Researcher: What surface does this nanobody cover on its target, the DNA repair protein RecO?

Target: MLRRVRWSESSLILTLYSLDHGRISVMARGALRPRSPFYGSLELLSMSDITLSRREGREMDTATEASVIRHYESIRTDPLAFAHSCLFVEWLLFSVTGSEPSHPMFHLIGSVLDNFAMGPPFWPVLCSGIEKALRLSGFAMEIDRCVRCGGDPSDSLLWDPAGGGRVCRGCALGSEKEIPAGILVFFRKTRSSPLEEVRKIGLWKGGYRLCFDLLRDFAEIHMDRRMRLRSLSVLEDLEK

Starting nanobody: EVQLVESGGGLVQAGGSLRLSCVASGIDIEDKWMAWYRQPPGNERDWVATIFDSFKFYADSVKGRFTVSRDNAKNTLYLQMNSLEPEDTATYYCWDPENKIWGQGTLVTVSS

In silico complex, binder last:
């Protein structure tokens, strides 16, 4: 469950990422009634089995039955785990635009929530989950070659946000950012390892926020849209 | 234009109760992160409670004693404070983290 929005006094519109249908929106009639047919099973950040009904002439399927598979109780009681999960969901709502299903994406989402449910650290899981989700969506930052010439950037820590990757010294124009080597190590690790291994990587204070900002800049440029990440400021407030 | 106006503060004896209100204008609070913070005299602002959708979170120091809630029809955020202790003495603020708007604050004084 990625989002729910009140449609009427008694009904919700749900935004889901489903195994077989990708990102879909469905109507949950009577979900807000005192004796809801869903028995409170339509909570945010839950994994559920949902039965849909499709009628000719309607653009939106209707949920007729739902049962919870994974409730993620430890996420729901930890404000930091919850805020990181909401931030990841906001990212998915921005970046996942097609209805084409992806089994790897569905399993990634489950794995991110499973890792948040294990407790801290949260930032490595979030940044790696986002990087993996971007690659599954066809967007990969270039960390092995120069984005301008395709050559070896190994003597350089230069980064081109617009090109989405590293720049060798020979292609530098003077406007590039310099990034710490530890950020590159993290990005390489997240490509080769599951979340359970990546969560063990420590960075300095603010290191994962830099990873997040690089991923955000990359996504906004290559999708030509700005993200509205309401949970980010909440997360920063809670972490102080 | 977003505005948050707190009320309901005052003087109360230890063990007593107060309910704070925060009336919002310029936004609809139903689908937003909203929070309560407090600033004890001579100290920094501390997080008290946060609400989003149906989910409520509390600082350890207030768990079980304070309850955050909202009335969407009145566009009002509440903080019910029970079993008050002298350590709860502070100016209490309503916070909208998305727009980065603070209310003016309401003073709570808990006497021993």
């Amino acid at each position: 469950m990625l989002r729910r929005v009140r449609w009427s006094e008694s009904s919700l519109i749900l935004t889901l990422y489903s195994l077989d249908h990708g990102r879909i929106s469905v109507m949950a009639r009577g979900a807000l009634r005192p004796r809801s047919p869903f028995y409170g099973s339509l909570e945010l950040l839950s994994m559920s089995d949902i039965t849909l009904s499709r009628r000719e002439g309607r653009e939106m399927d209707t949920a007729t039955e739902a049962s919870v598979i994974r409730h993620y109780e430890s996420i729901r009681t930890d404000p930091l785990a919850f805020a990181h999960s909401c931030l990841f969901v906001e990212w998915l709502l921005f970046s996942v635009t097609g209805s084409e299903p992806s089994h790897p994406m569905f399993h990634l989402i489950g794995s991110v929530l499973d890792n948040f449910a294990m407790g801290p650290p949260f930032w490595p899981v979030l940044c790696s989950g986002i990087e993996k989700a971007l690659r599954l969506s066809g967007f990969a930052m270039e960390i092995d070659r120069c984005v301008r010439c395709g050559g070896d950037p190994s003597d350089s820590l230069l980064w081109d946000p617009a090109g989405g990757g590293r720049v060798c010294r020979g292609c530098a124009l003077g406007s590039e950012k310099e990034i710490p080597a530890g950020i590159l190590v993290f990005f390489r690790k997240t490509r080769s390892s599951p979340l359970e291994e990546v969560r063990k990587i420590g960075l300095w204070k603010g290191g994962y926020r830099l990873c997040f900002d690089l991923l955000r800049d990359f996504a906004e440029i290559h999708m030509d849209r700005r993200m509205r990440l309401r949970s980010l400021s909440v997360l920063e407030d809670l972490e102080k | 234009e977003v505005q948050l106006v707190e009320s309901g503060g005052g003087l109360v004896q230890a063990g007593g109760s107060l309910r704070l209100s925060c009336v919002a204008s310029g936004i609809d609070i139903e689908d937003k992160w909203m929070a309560w913070y407090r600033q004890p005299p001579g100290n920094e602002r501390d997080w008290v409670a946060t609400i989003f959708d149906s989910f409520k979170f509390y600082a350890d120091s207030v768990k079980g004693r304070f309850t955050v809630s909202r009335d969407n029809a009145k566009n009002t955020l509440y903080l019910q404070m029970n079993s008050l202790e002298p350590e709860d003495t502070a100016t209490y603020y309503c916070w909208d983290p998305e727009n980065k708007i603070w209310g003016q604050g309401t003073l709570v004084t808990v006497s021993s």

Modeller: It covers a largely helical patch with a hydrophobic middle, bordered by charged loops and a short stretch of strand. Residues are numbered sequentially along each chain, not by an antibody scheme. All structures and outcomes here come from computer prediction rather than laboratory measurement.

Researcher: What does F52Y+S54T+N99D do to the nanobody?

Modeller: The design ranks higher and becomes the parent for further swaps. In CDR2, Tyr52 rests on the target's Phe82 and Cys86 as phenylalanine did, and Thr54, like serine, only grazes the target's Arg4. Position 99 makes no lasting contact either way. These contacts don't explain the gain, and no single swap can take the credit.

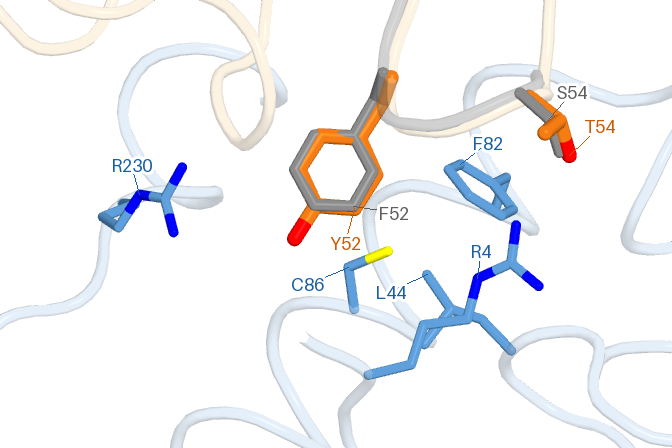
F52Y and S54T beside the target's Arg4, Phe82 and Cys86, with old side chains gray, new ones orange and target residues blue. The close-ups each come from a single predicted structure, whose polar contacts are dashed; a bond that most other predictions lack is treated as absent in the text.

Researcher: What about P97V, in CDR3?

Modeller: It ranks far lower, so proline stays. Valine still meets the target's Val234, but the backbone hydrogen bond to its Ser233 disappears. The binder's Trp33 also loses its bond to the target's Ser231, although Tyr52 gains one to the target's Arg230. Proline's rigid ring may hold the loop in a shape that fits this helix.

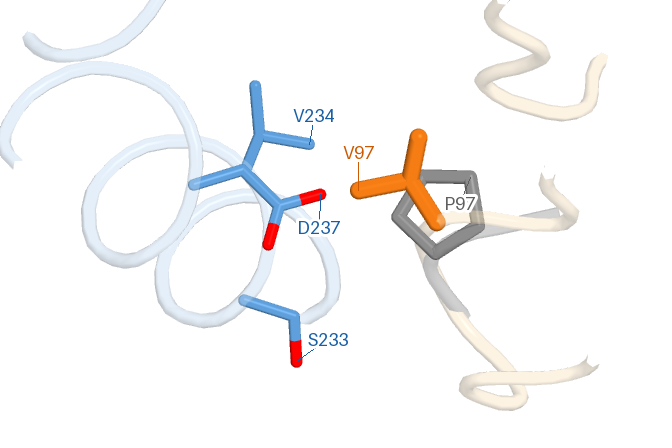
P97V beside the target's Ser233, Val234 and Asp237.

Researcher: And F55Y, in CDR2?

Modeller: It is predicted to bind more tightly and becomes the parent. The ring still lies against the target's Leu44, Arg76 and Phe82, but now also reaches Arg4 and Glu43, hydrogen bonding to Glu43 and the Leu44 backbone. The binder's Thr54 gains a bond to Arg4 too. The added hydroxyl seems to suit this polar rim of the hydrophobic patch.

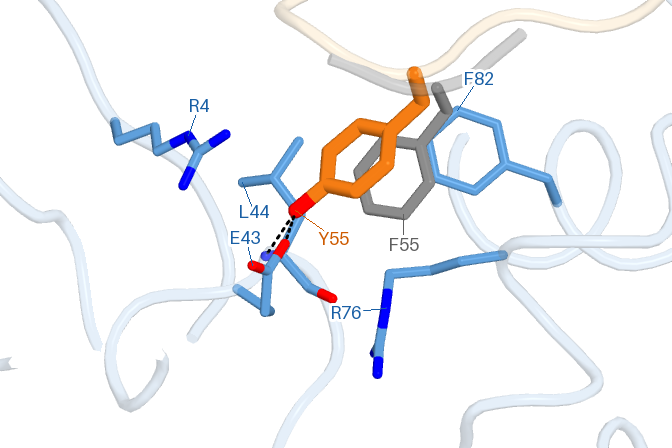
F55Y among the target's Arg4, Glu43, Leu44, Arg76 and Phe82.

Researcher: How does E30D fare, in CDR1?

Modeller: It ranks about level with the parent, which stays. Glutamate forms a salt bridge with the target's Arg6, while the shorter aspartate hardly reaches it. That bridge apparently adds little.

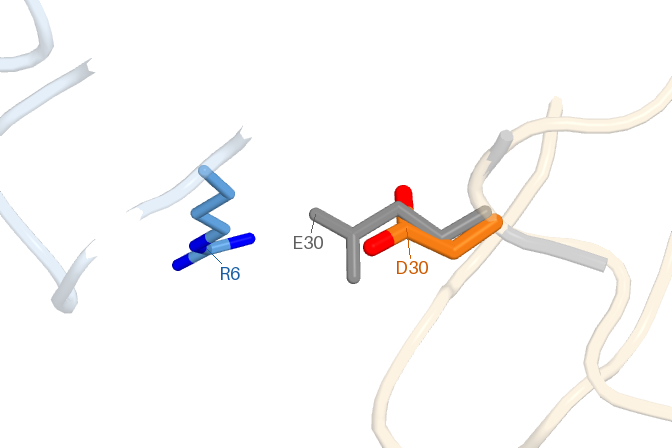
E30D beside the target's Arg6.

Researcher: What happens with Y52H+F57I+D99S?

Modeller: By the model, it is much less likely to bind and is dropped. Its placement is too uncertain to read new contacts. In the parent, Tyr52 touches the target's Phe82, Cys86 and Arg230, Phe57 covers its Arg76 through Pro79 plus Phe82, and Asp99 merely brushes its Arg228. Changing those rings is the likelier cause, but the swaps aren't separated.

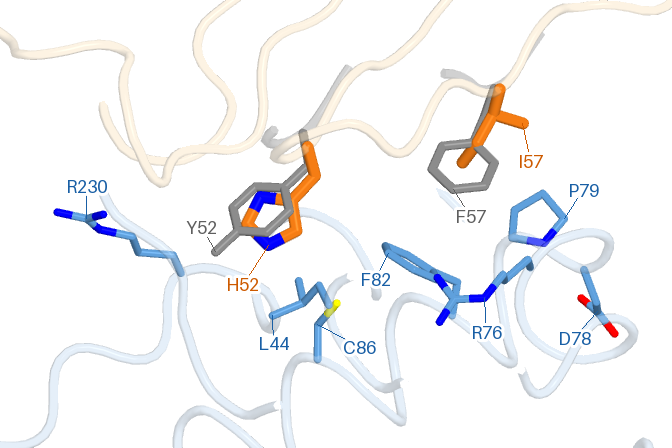
F57I and Y52H near the target's Arg76, Pro79, Phe82 and Cys86.

Researcher: And Y55L?

Modeller: Predicted binding is far weaker, so tyrosine stays. Leucine touches only the target's Phe82, giving up tyrosine's other packing and its hydrogen bonds, and the binder's Thr54 loses its bond to Arg4. Hydrophobicity alone seems insufficient here.

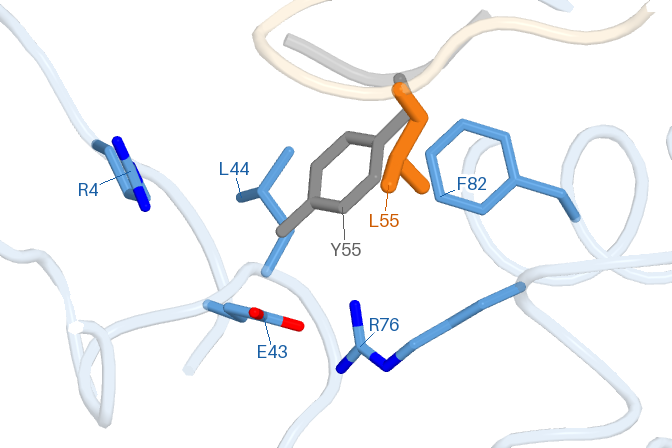
Y55L among the target's Glu43, Leu44, Arg76 and Phe82.

Researcher: What does D99E do?

Modeller: The ranking is essentially unchanged, and aspartate stays. It only skims the target's Arg228, and the longer glutamate finds no stable partner.

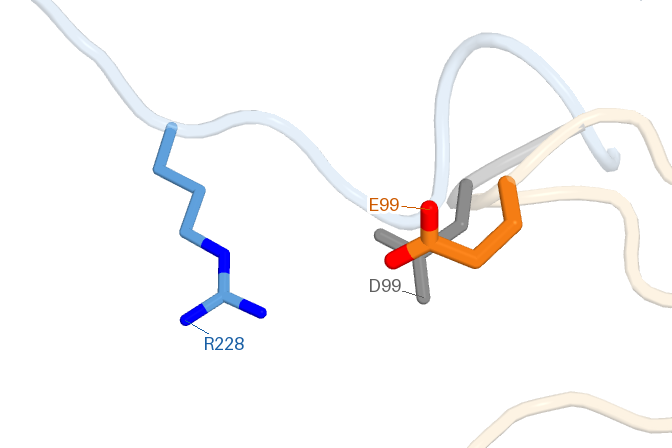
D99E near the target's Arg228.

Researcher: How about D53S+T54K+F57S?

Modeller: It ranks much lower and is set aside. The model cannot place it reliably. The swaps remove Asp53's salt bridge and Thr54's hydrogen bond with the target's Arg4, along with Phe57's broad ring. Lysine might also repel that arginine, but the blame can't be divided.

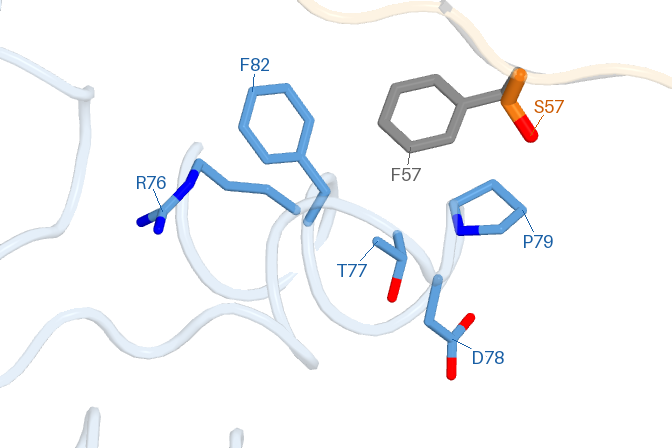
F57S laid onto the parent's pose, beside the target's Arg76 through Pro79 and Phe82.

Researcher: And F57Q by itself?

Modeller: It is far less likely to bind, by the model, so phenylalanine stays. Again no dependable arrangement emerges, this time from one swap. Flexible, polar glutamine probably cannot replace a flat ring spread over the target's Pro79, Phe82 and their neighbours. That fits both earlier designs that changed Phe57.

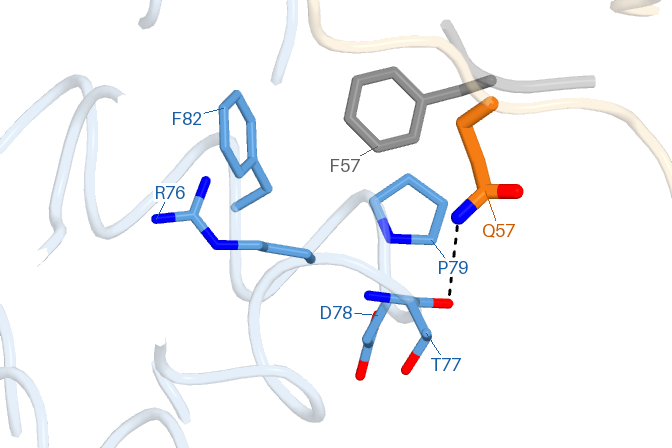
F57Q beside the target's Arg76 through Pro79 and Phe82.

Researcher: What about D31T, in CDR1?

Modeller: Predicted binding is about the same, and the parent stands. Both residues hydrogen bond to the target's Arg230 through their backbone, which is probably why the side chain matters little.

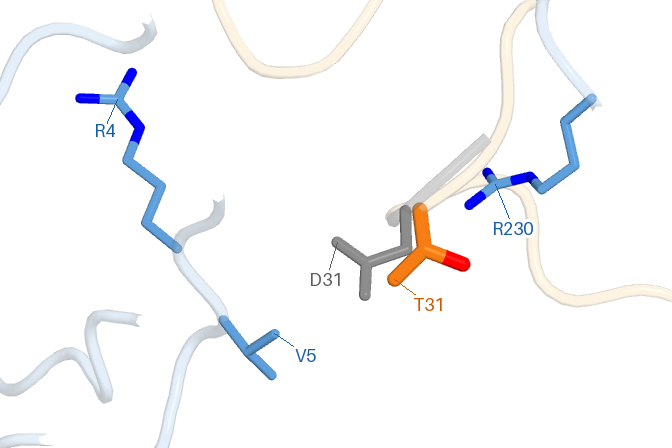
D31T near the target's Arg4, Val5 and Arg230.

Researcher: How does W95R fare, in CDR3?

Modeller: This design ranks higher and takes over as the parent. Tryptophan donates a hydrogen bond to the target's Asp237, whereas arginine forms a salt bridge with it. Pairing opposite charges plausibly accounts for the gain.

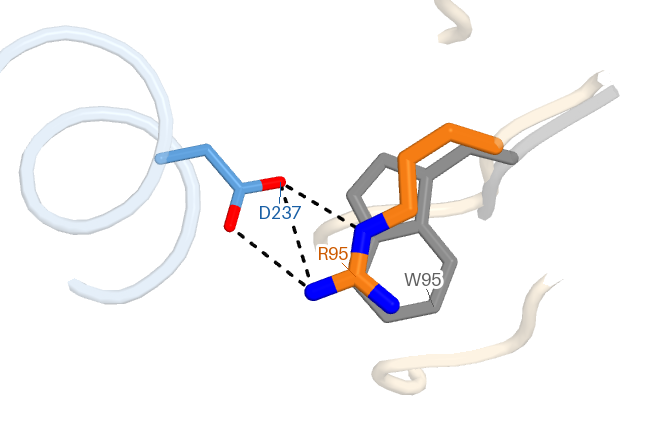
W95R beside the target's Asp237.

Researcher: And D53S alone?

Modeller: The ranking scarcely moves, so aspartate stays. Serine gives up the salt bridge to the target's Arg4 and the contact with its Leu44, retaining only a faint touch on Arg4. This suggests D53S was not the main problem in D53S+T54K+F57S.

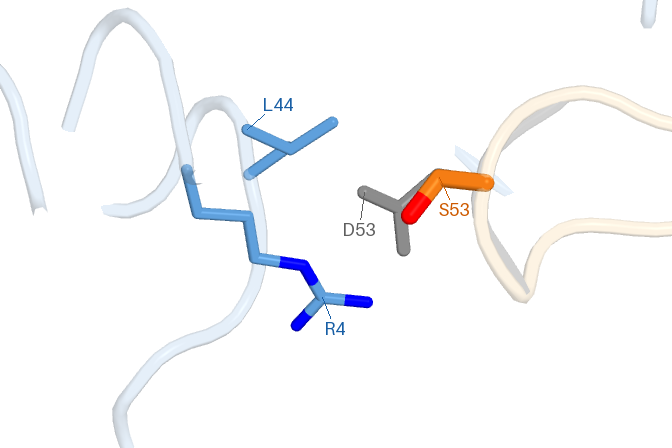
D53S beside the target's Arg4 and Leu44.

Researcher: What does Y52S do?

Modeller: It is predicted to bind more weakly, and tyrosine is kept. The ring sits against the target's Leu44, Phe82 and Cys86, while serine hardly reaches Phe82. The binder's Trp33 also loses its bond to Ser231. This spot seems to need a large ring to fill it.

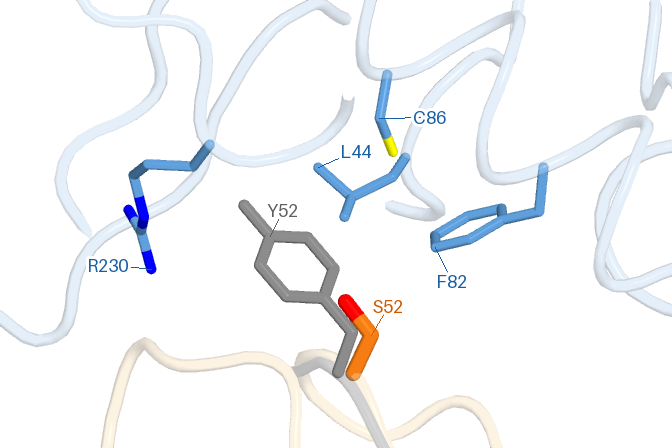
Y52S beside the target's Leu44, Phe82 and Cys86.

Researcher: And D31Y?

Modeller: It ranks alongside the parent and is not adopted. Tyrosine keeps the backbone bond to the target's Arg230, adds contact with Val5 and Arg6, and hydrogen bonds to the Arg6 backbone. Extra contacts on this strand bring no evident benefit.

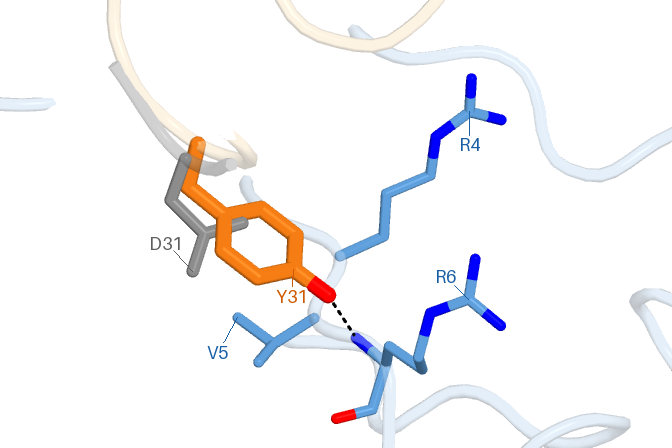
D31Y beside the target's Arg4, Val5 and Arg6.

Researcher: What about Y55F?

Modeller: Restoring phenylalanine ranks lower, so tyrosine remains. The ring still meets the target's Arg76 and Phe82, but the hydrogen bonds to Arg4, Glu43 and the Leu44 backbone vanish, as does the bond from the binder's Thr54 to Arg4. Only the hydroxyl differs, which supports its role.

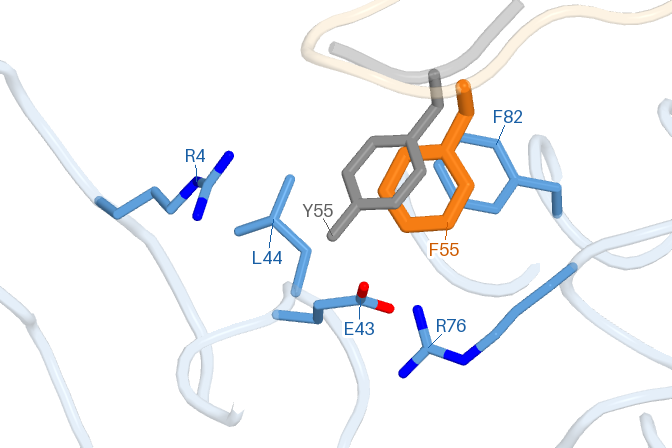
Y55F among the target's Arg4, Glu43, Leu44, Arg76 and Phe82.

Researcher: And Y55T?

Modeller: The model finds it less likely to bind, and the parent stays. Threonine touches only the target's Phe82, its hydroxyl presumably too close to the backbone to reach tyrosine's partners. The binder's Trp47, Asp53 and Thr54 also lose contact with the target's Pro79, Leu44 and Arg4, respectively.

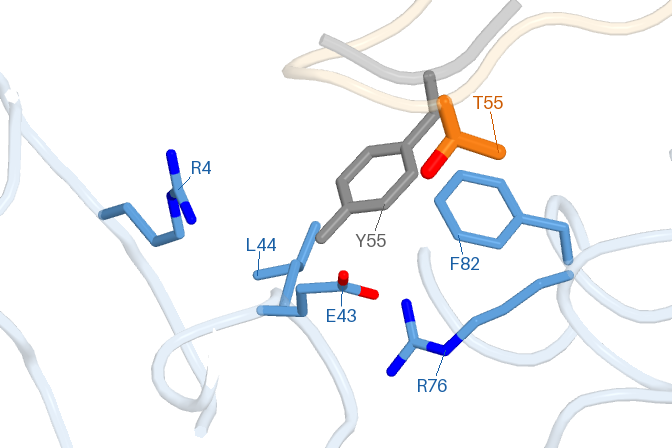
Y55T among the target's Arg4, Glu43, Leu44 and Phe82.

Researcher: How does D53N+P97T+E98P do?

Modeller: It ranks lower and is not kept. Asn53 hydrogen bonds to the target's Arg4 in place of a salt bridge. Thr97 touches the target's Ser233, Val234 and Asp237 but lacks proline's backbone bond, and Pro98 meets Arg230 without glutamate's salt bridge. The binder's Lys100 gains a bridge to Glu236, while its Asp31 loses the bond to Arg230. The drop echoes P97V, though any of the swaps could contribute.

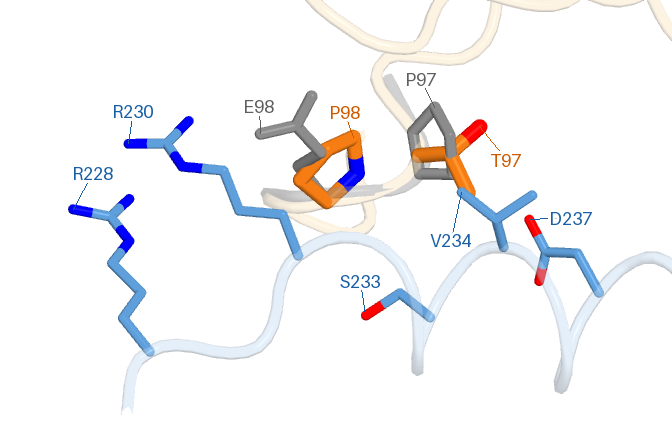
P97T and E98P beside the target's Arg230, Ser233, Val234 and Asp237.

Researcher: Which design is best overall?

Modeller: The one carrying F52Y+S54T+F55Y+W95R+N99D. It ranks far higher than the start and has a confidently predicted interface, although whether it really binds is unknown.

Final nanobody: EVQLVESGGGLVQAGGSLRLSCVASGIDIEDKWMAWYRQPPGNERDWVATIYDTYKFYADSVKGRFTVSRDNAKNTLYLQMNSLEPEDTATYYCRDPEDKIWGQGTLVTVSS

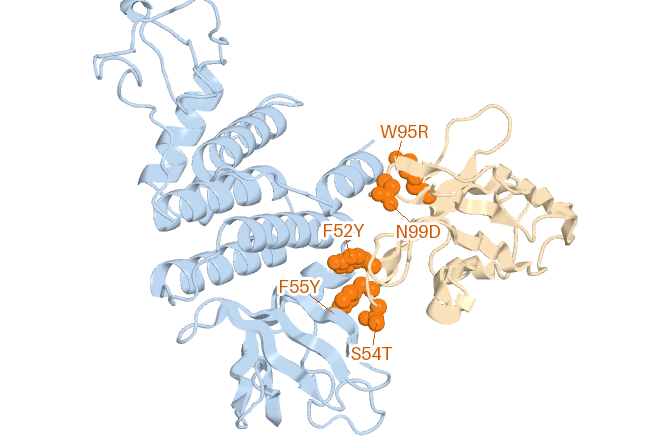
The whole final complex, with the target pale blue, the binder pale orange and side chains that differ from the start as orange spheres.

Researcher: So what does this target want from a binder?

Modeller: The predictions favor aromatic rings around the target's Phe82: tyrosine at binder position 52, phenylalanine at 57, and tyrosine at 55, where both reach and a hydroxyl seem to count. The binder's Trp33 also covers this patch, but is never varied. Along the target's helix from Arg230 to Leu238, they favor proline at binder position 97 and arginine at 95, opposite Asp237.

Binder positions 30, 31, 53 and 99 tolerate the single swaps tried, so not every salt bridge or added contact matters. The predictions argue against replacing the CDR2 rings with smaller or non-aromatic side chains, removing Tyr55's hydroxyl, or giving up Pro97.